# Antibody mutations against the Sushi domain of rat zona pellucida sperm-binding protein 3 receptor

Target sequence: ATCEPPPVINNGKHSGREEDLYTYGSMVIYSCDPSYTLFGNASIVCTVVNKTVGVWSPHPPACEK

Starting antibody Fv, numbered sequentially along each chain: VH: QVQLVQSGAEVKKPGSSVKVSCKASGYTFNNKSIHWVRQAPGQGLEWMGEIIPGFDWTDYNQRFKGRVTITADESTSTAYMELSSLRSEDTAVYYCARTHHLGGELENIWGQGTLVTVSS VL: DIVMTQTPLSLSVTPGQPASISCRSSQSLYYYGEYKLLHWYLQKPGQSPQLLIYEASNRASGVPDRFSGSGSGTDFTLKISRVEAEDVGVYYCMQTYKKPYTFGQGTKLEIK

In silico complex, binder last:
């Protein structure tokens, strides 16, 4: 199973590439733009809901001042 | 059988440093976060920081002001926590814990704890 | 830092009776308008903490269904529908909304 590319967040970025293939266990790490604070989990992992559908878990962080 | 096994108890003098190890087994070490939490005798829990091995990514509780350094050795599947400039109030049990969101569920794997006693 | 305040700090409960523990945060833990980054742990005597409830209301794997969590915003509750002898220990809430992650001061549960 594969996941869609990681969610884009406002005022931040993630370590993944658009063209990468994201499979079970793939991880990306988010960072915030300068002067923004990261809320929530910095990393998310591709997991499976059923045999064929990948989902990112838990939730991307938020970047806020 | 996923396990985190920590190094043994230590007795230290004020002003010295301690380095506690946390050896992981039964899973792929590189892509799971390892956290360090301490508990002073009779007290609650205090988060110290975390590492994501493989990404060489760390984050620290600012309360420790650079006295804590968390590292990982991928070849031995071992995380380390070093606390420098020890004081008597650093006497505590130090735990490592693996956290990983898997299908929305936070995994619950902790080491057995390492007692560090700081006394003159 | 986000301050987590638990009440009561101790409980003495007759086996088979319910128990309720409250946790209040100094600021909202509401995340993306939906998620609550509040978790509950039990530390049994002489043991490491173990996860009971994550994201306010989800039971961790292997946790009996007599444990339940609820709440939102700043007010969260852990309930045990029928206390058993094995439930003795100290209960902690923990927030992972903002670094540094912080715990409540703990609630000690004892059997009468």
């Amino acid at each position: 199973a594969t996941c869609e590319p990681p969610p884009v967040i406002n005022n931040g970025k993630h370590s993944g590439r658009e063209e990468d293939l994201y499979t079970y266990g793939s991880m990306v790490i988010y960072s915030c733009d300068p002067s923004y604070t990261l809320f929530g989990n910095a990393s998310i992992v591709c997991t499976v809901v059923n045999k064929t559908v990948g989902v990112w878990s838990p939730h991307p962080p938020a970047c806020e001042k | 059988q996923v396990q985190l096994v920590q190094s043994g108890a230590e007795v230290k003098k004020p002003g010295s440093s301690v380095k506690v190890s946390c050896k992981a087994s039964g899973y792929t070490f590189n892509n799971k976060s390892i956290h360090w939490v301490r508990q002073a005798p009779g007290q609650g829990l205090e988060w110290m920081g975390e590492i994501i091995p493989g990404f060489d990514w760390t984050d620290y509780n600012q309360r420790f002001k650079g006295r804590v350094t968390i590292t990982a050795d991928e070849s031995t599947s071992t995380a380390y926590m070093e606390l420098s400039s020890l004081r008597s109030e650093d006497t505590a049990v130090y735990y490592c814990a693996r956290t990983h969101h898997l299908g929305g569920e936070l995994e619950n794997i902790w080491g057995q704890g390492t007692l560090v006693t700081v006394s003159s | 830092d986000i301050v987590m305040t638990q009440t009561p700090l101790s409980l003495s409960v007759t086996p088979g009776q319910p128990a309720s523990i409250s946790c209040r945060s100094s600021q909202s833990l509401y995340y993306y308008g939906e998620y609550k980054l509040l978790h509950w742990y039990l530390q049994k005597p002489g043991q490491s903490p173990q996860l009971l409830i994550y994201e306010a209301s989800n039971r961790a794997s292997g946790v009996p269904d007599r444990f339940s969590g609820s709440g939102s915003g700043t007010d969260f509750t852990l309930k045990i529908s029928r206390v058993e002898a094995e439930d003795v220990g100290v209960y902690y809430c923990m927030q992972t909304y903002k670094k540094p992650y912080t715990f409540g001061q703990g609630t000690k549960l004892e059997i009468k």

All structures and binding outcomes described here were predicted by computation rather than measured.

## Light E55→R

The first step examined light E55→R, in CDR-L2, and the result was a large loss of predicted binding against the starting design, which served as the reference. The glutamate had hydrogen-bonded to target H59, whereas the arginine variant could not be placed reliably. A longer, positive side chain probably suited that histidine poorly.

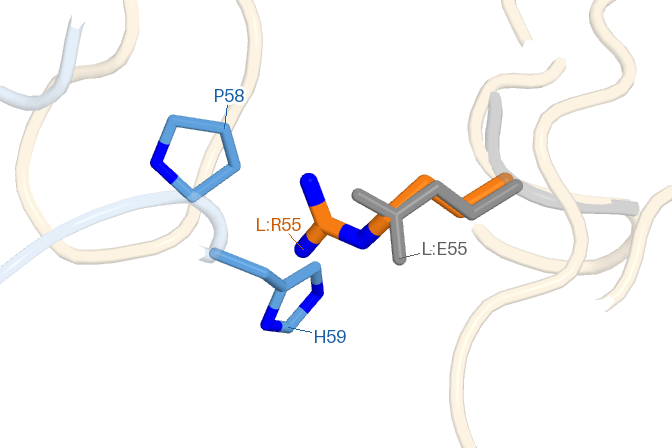
Light E55→R overlaid on the reference pose near target P58 and H59, with the old side chain gray, the new orange and target residues blue. Throughout, dashed lines are the polar contacts of just the one model drawn; the discussion ignores those that don't recur across predictions.

## Light L37→R

CDR-L1 was altered by light L37→R, and the predicted grip loosened sharply. Leucine had only grazed target G40, yet arginine left the binding arrangement uncertain. There may have been little room for a long, charged group.

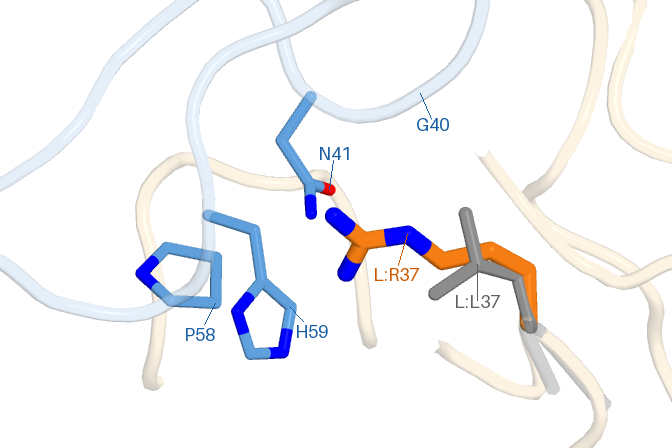
Light L37→R overlaid on the reference pose near target G40, N41, P58 and H59.

## Heavy H100→V

Heavy H100→V, in CDR-H3, left predicted binding about the same. Neither residue contacted the target steadily. Heavy N31 gained packing against target M27, and the heavy G103 backbone a hydrogen bond to target T47, but without clear benefit, so histidine stayed.

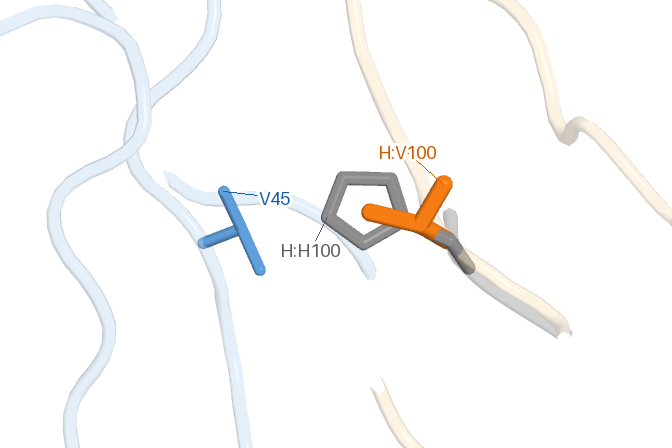
Heavy H100→V beside target V45.

## Heavy F55→W

Testing heavy F55→W in CDR-H2 gave rough parity with the reference in predicted binding. Both rings lay against target M27 and I29, and tryptophan also reached S15, while heavy N31 picked up contact with target M27. Phenylalanine apparently covered this hydrophobic patch adequately and was retained.

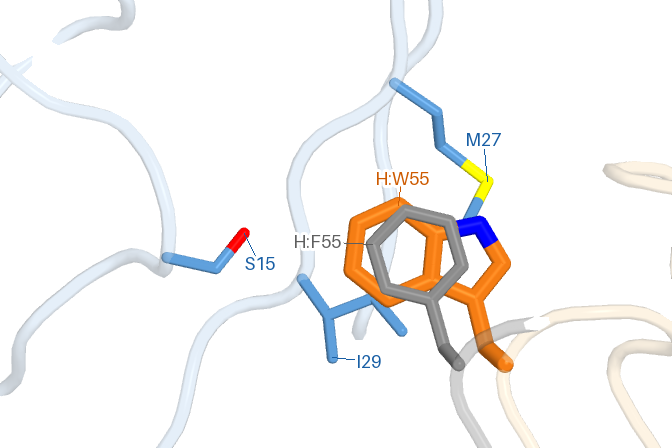
Heavy F55→W with target S15, M27 and I29.

## Light Y31→W

With light Y31→W in CDR-L1, the modelled hold became far weaker. Tyrosine had rested against target F39, G40, H59 and P61 and hydrogen-bonded to the P60 backbone. Tryptophan yielded no dependable complex, perhaps because its double ring was too bulky for this site.

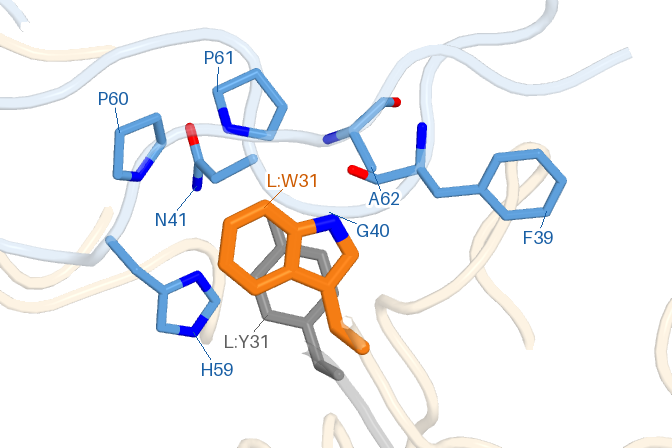
Light Y31→W among target F39 to N41 and H59 to A62.

## Light Y35→R

Another CDR-L1 mutation, light Y35→R, greatly weakened predicted binding. Tyrosine had leaned on target H59, and with arginine the antibody's placement became doubtful. The histidine plausibly preferred an aromatic neighbour to a positive one.

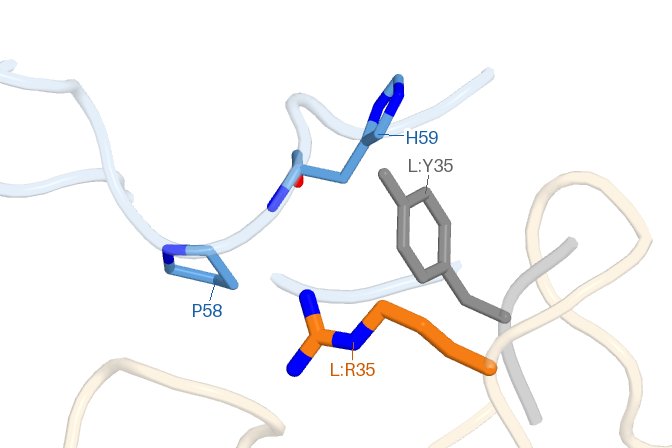
Light Y35→R beside target P58 and H59.

## Light Y32→I

For light Y32→I, also in CDR-L1, the result was a loss of computed binding. Tyrosine had touched target H59 and hydrogen-bonded to the backbone of P60 and P61. The variant gave no trustworthy structure, but an isoleucine side chain cannot form hydrogen bonds, which may explain the loss.

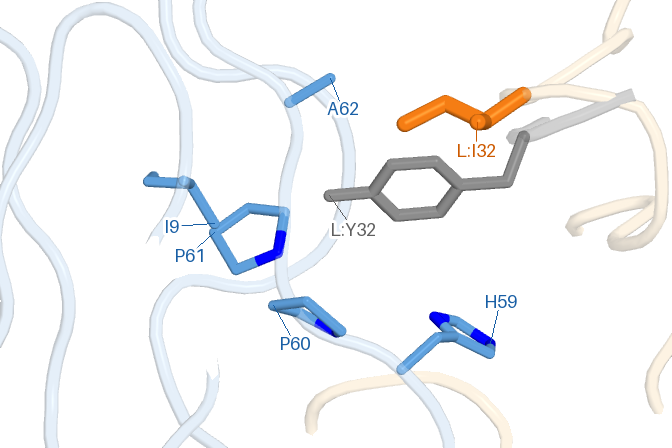
Light Y32→I with target I9 and H59 to A62.

## Heavy L102→D

CDR-H3 was changed by heavy L102→D, and the predicted grip tightened greatly. Leucine had merely brushed target S57, whereas aspartate packed against target Y24 and hydrogen-bonded to it. A short carboxylate, a good acceptor for a tyrosine hydroxyl, seemed to use a polar opportunity that leucine could not. This variant became the reference.

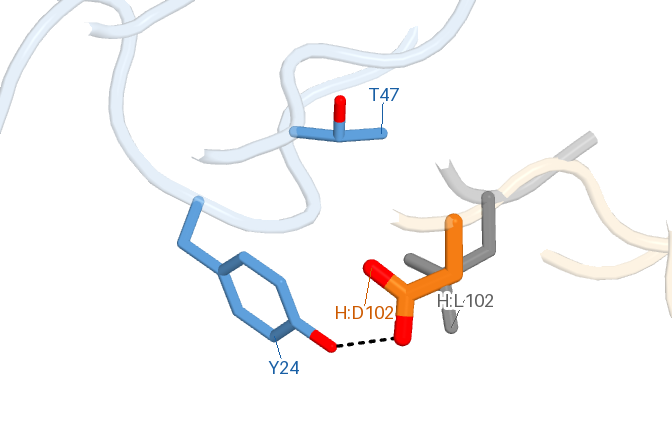
Heavy L102→D with target Y24 and T47.

## Heavy H101→D

The adjacent mutation heavy H101→D severely weakened modelled binding. Histidine had lain against target S57 and P58, and the aspartate variant found no convincing orientation. A small, charged group was probably a poor substitute for a ring against proline, even though it had helped one position away.

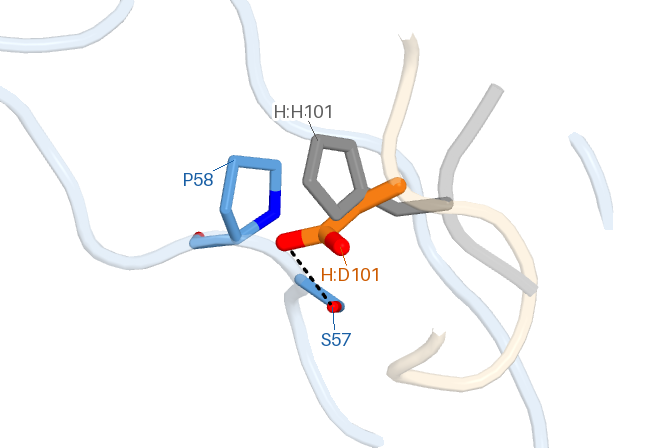
Heavy H101→D beside target S57 and P58.

## Heavy D102→K

The charge reversal heavy D102→K fell far below the reference in predicted binding. Lysine lost aspartate's hydrogen bond to target Y24 and only skimmed Y24 and T47. Light Y35 also lost its packing with target H59, although light Y32 gained contact with target P60. The site appeared to need a short acceptor, which neither lysine nor leucine supplied.

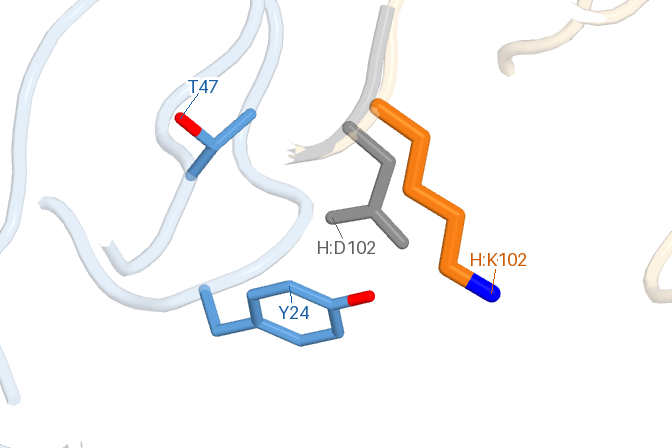
Heavy D102→K with target Y24 and T47.

## Light E55→L

Introducing light E55→L loosened the predicted hold considerably, and no reliable complex emerged. Glutamate had no persistent target contact in this reference, so the contacts did not explain the loss. Together with the arginine result, it suggested that the position disfavored both hydrophobic and positive side chains.

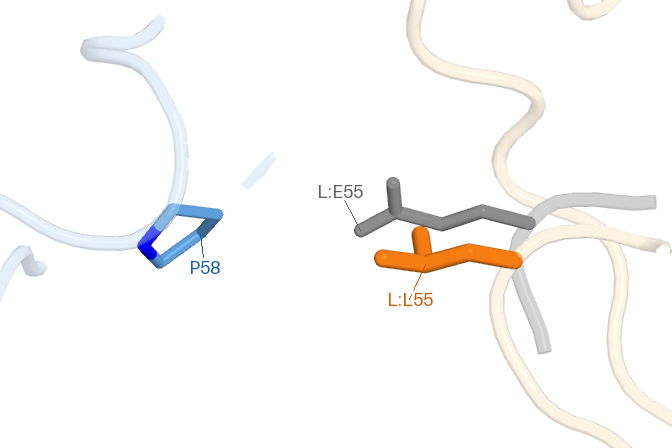
Light E55→L near target P58.

## Heavy W57→F

Heavy W57→F, in CDR-H2, left computed binding essentially as it was. Either ring covered target I29 and A42, although light Y32 lost its packing with target H59 in the variant. The smaller aromatic seemed sufficient but offered no advantage, and tryptophan stayed.

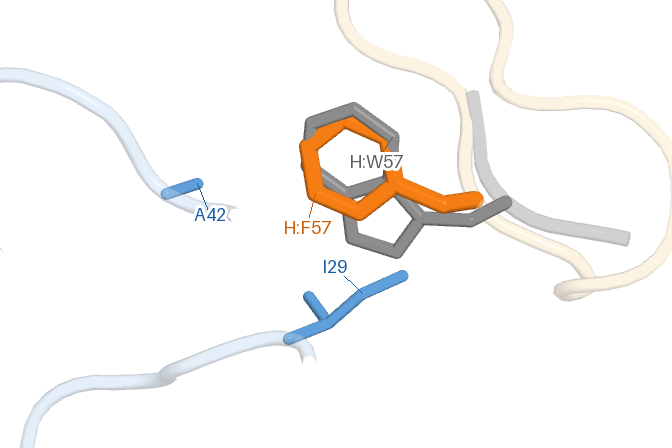
Heavy W57→F with target I29 and A42.

## Heavy S33→E

This step examined heavy S33→E in CDR-H1 and gave a gain in predicted binding. Serine had made no lasting contact, while glutamate hydrogen-bonded to S43 on a target strand. Its longer reach probably outweighed the accompanying loss of packing between light Y31 and target H59. The mutation joined heavy D102 in the reference.

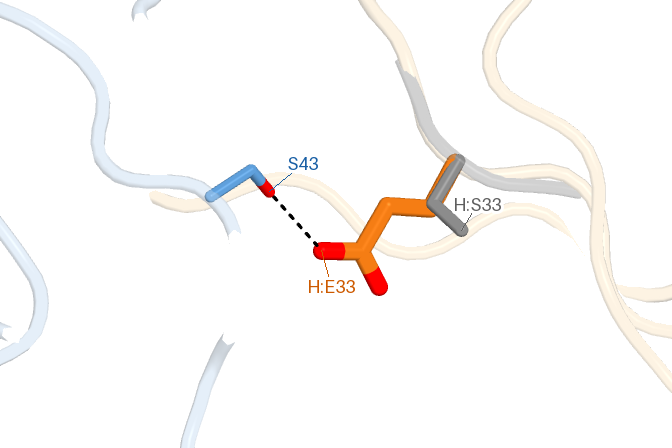
Heavy S33→E beside target S43.

## Heavy N31→V

CDR-H1 was then altered by heavy N31→V, and the modelled grip slackened. Asparagine had rested on target M27, but valine made no consistent contact. Although more hydrophobic, the short, branched side chain may have been unable to reach the methionine.

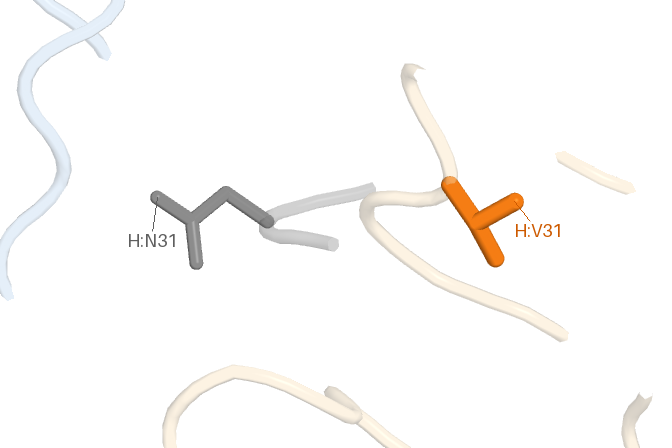
Heavy N31→V, with the reference overlaid on the variant's pose and no target residue near enough to draw.

## Light Y31→L

Light Y31→L strengthened predicted binding and was carried into the reference. Tyrosine had contacted target F39, G40 and P61 and hydrogen-bonded to the backbone of H59 and P60. Leucine gave up those bonds and settled against target F39, H59 and A62.

Hydrogen bonds appeared elsewhere, linking heavy E33 to target N41, light Y32 to the target P60 backbone, and light E55 to target H59. Given tryptophan's poor showing in the starting design, a smaller hydrophobic residue may have let the surrounding loops seat better.

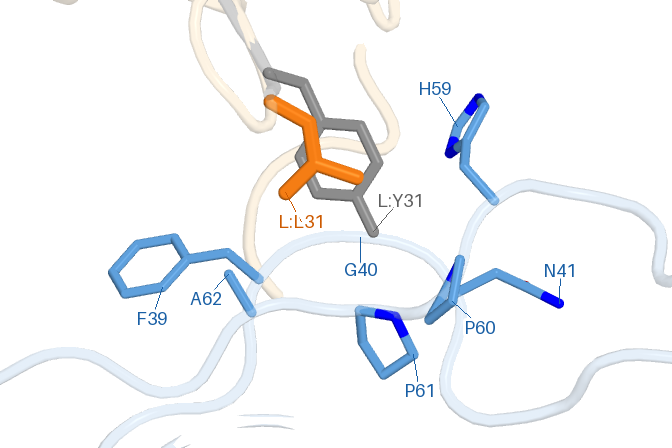
Light Y31→L among target F39 to N41 and H59 to A62.

## Heavy N31→H

Predicted binding for heavy N31→H was about level with the reference, which was kept. Histidine preserved the packing against target M27 but lost asparagine's hydrogen bond to the G25 backbone, and light Y32 lost its bond to the target P60 backbone. Set beside valine, this suggested that reaching M27 mattered more than bonding to G25.

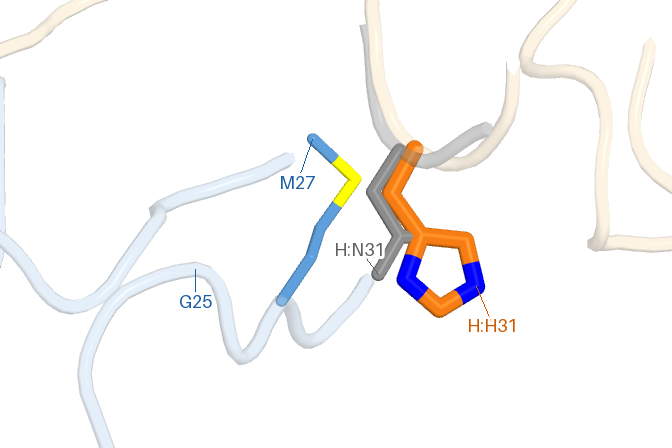
Heavy N31→H with target G25 and M27.

## Light E55→Q

After light E55→Q, the predicted grip remained much as it was, and glutamate was retained. Glutamine kept the hydrogen bond to target H59 but not the packing. Light L37 gained contact with that histidine as light L31 lost it, and heavy D102 and G103 lost their hydrogen bonds to target T47. Since arginine and leucine had fared badly, size and hydrogen bonding seemed more important here than negative charge.

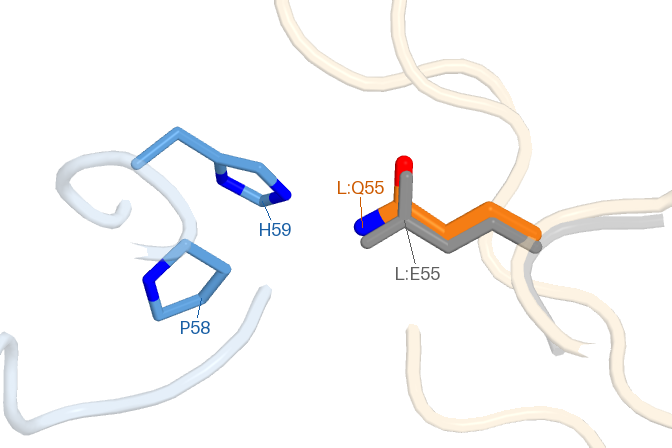
Light E55→Q beside target P58 and H59.

## Heavy S33→E, heavy L102→D and light Y31→L together

The best design carried these three mutations and was predicted to bind far better than the starting antibody.

Final sequence: VH: QVQLVQSGAEVKKPGSSVKVSCKASGYTFNNKEIHWVRQAPGQGLEWMGEIIPGFDWTDYNQRFKGRVTITADESTSTAYMELSSLRSEDTAVYYCARTHHDGGELENIWGQGTLVTVSS VL: DIVMTQTPLSLSVTPGQPASISCRSSQSLYLYGEYKLLHWYLQKPGQSPQLLIYEASNRASGVPDRFSGSGSGTDFTLKISRVEAEDVGVYYCMQTYKKPYTFGQGTKLEIK

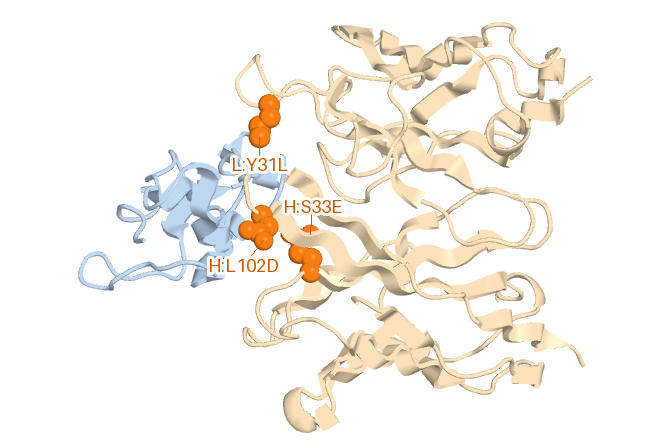
The final complex, with the target pale blue, the antibody pale orange and the side chains changed from the start as orange spheres.

In the heavy chain, the predictions favored hydrogen-bond acceptors of suitable reach: aspartate at 102 for target Y24 and T47, and glutamate at 33 for target N41 and S43. Heavy I52, F55 and W57 covered the hydrophobic target surface of M27, I29 and A42, with some latitude in ring size. Heavy 31 did best with asparagine or histidine against target M27, and heavy 101 with histidine against target S57 and P58.

In the light chain, they favored leucine at 31, which shared target F39 with light Y97 and K98, and tyrosine at 32 for the backbone of target P60 and P61. Target H59 was best served by tyrosine at light 35 and glutamate or glutamine at light 55.

The predictions argued against arginine at light 35, 37 or 55, tryptophan at light 31, aspartate at heavy 101 and lysine at heavy 102. They also disfavored the aliphatic residues tried at light 32 and 55 and heavy 31 and 102, all positions where the best design made hydrogen bonds.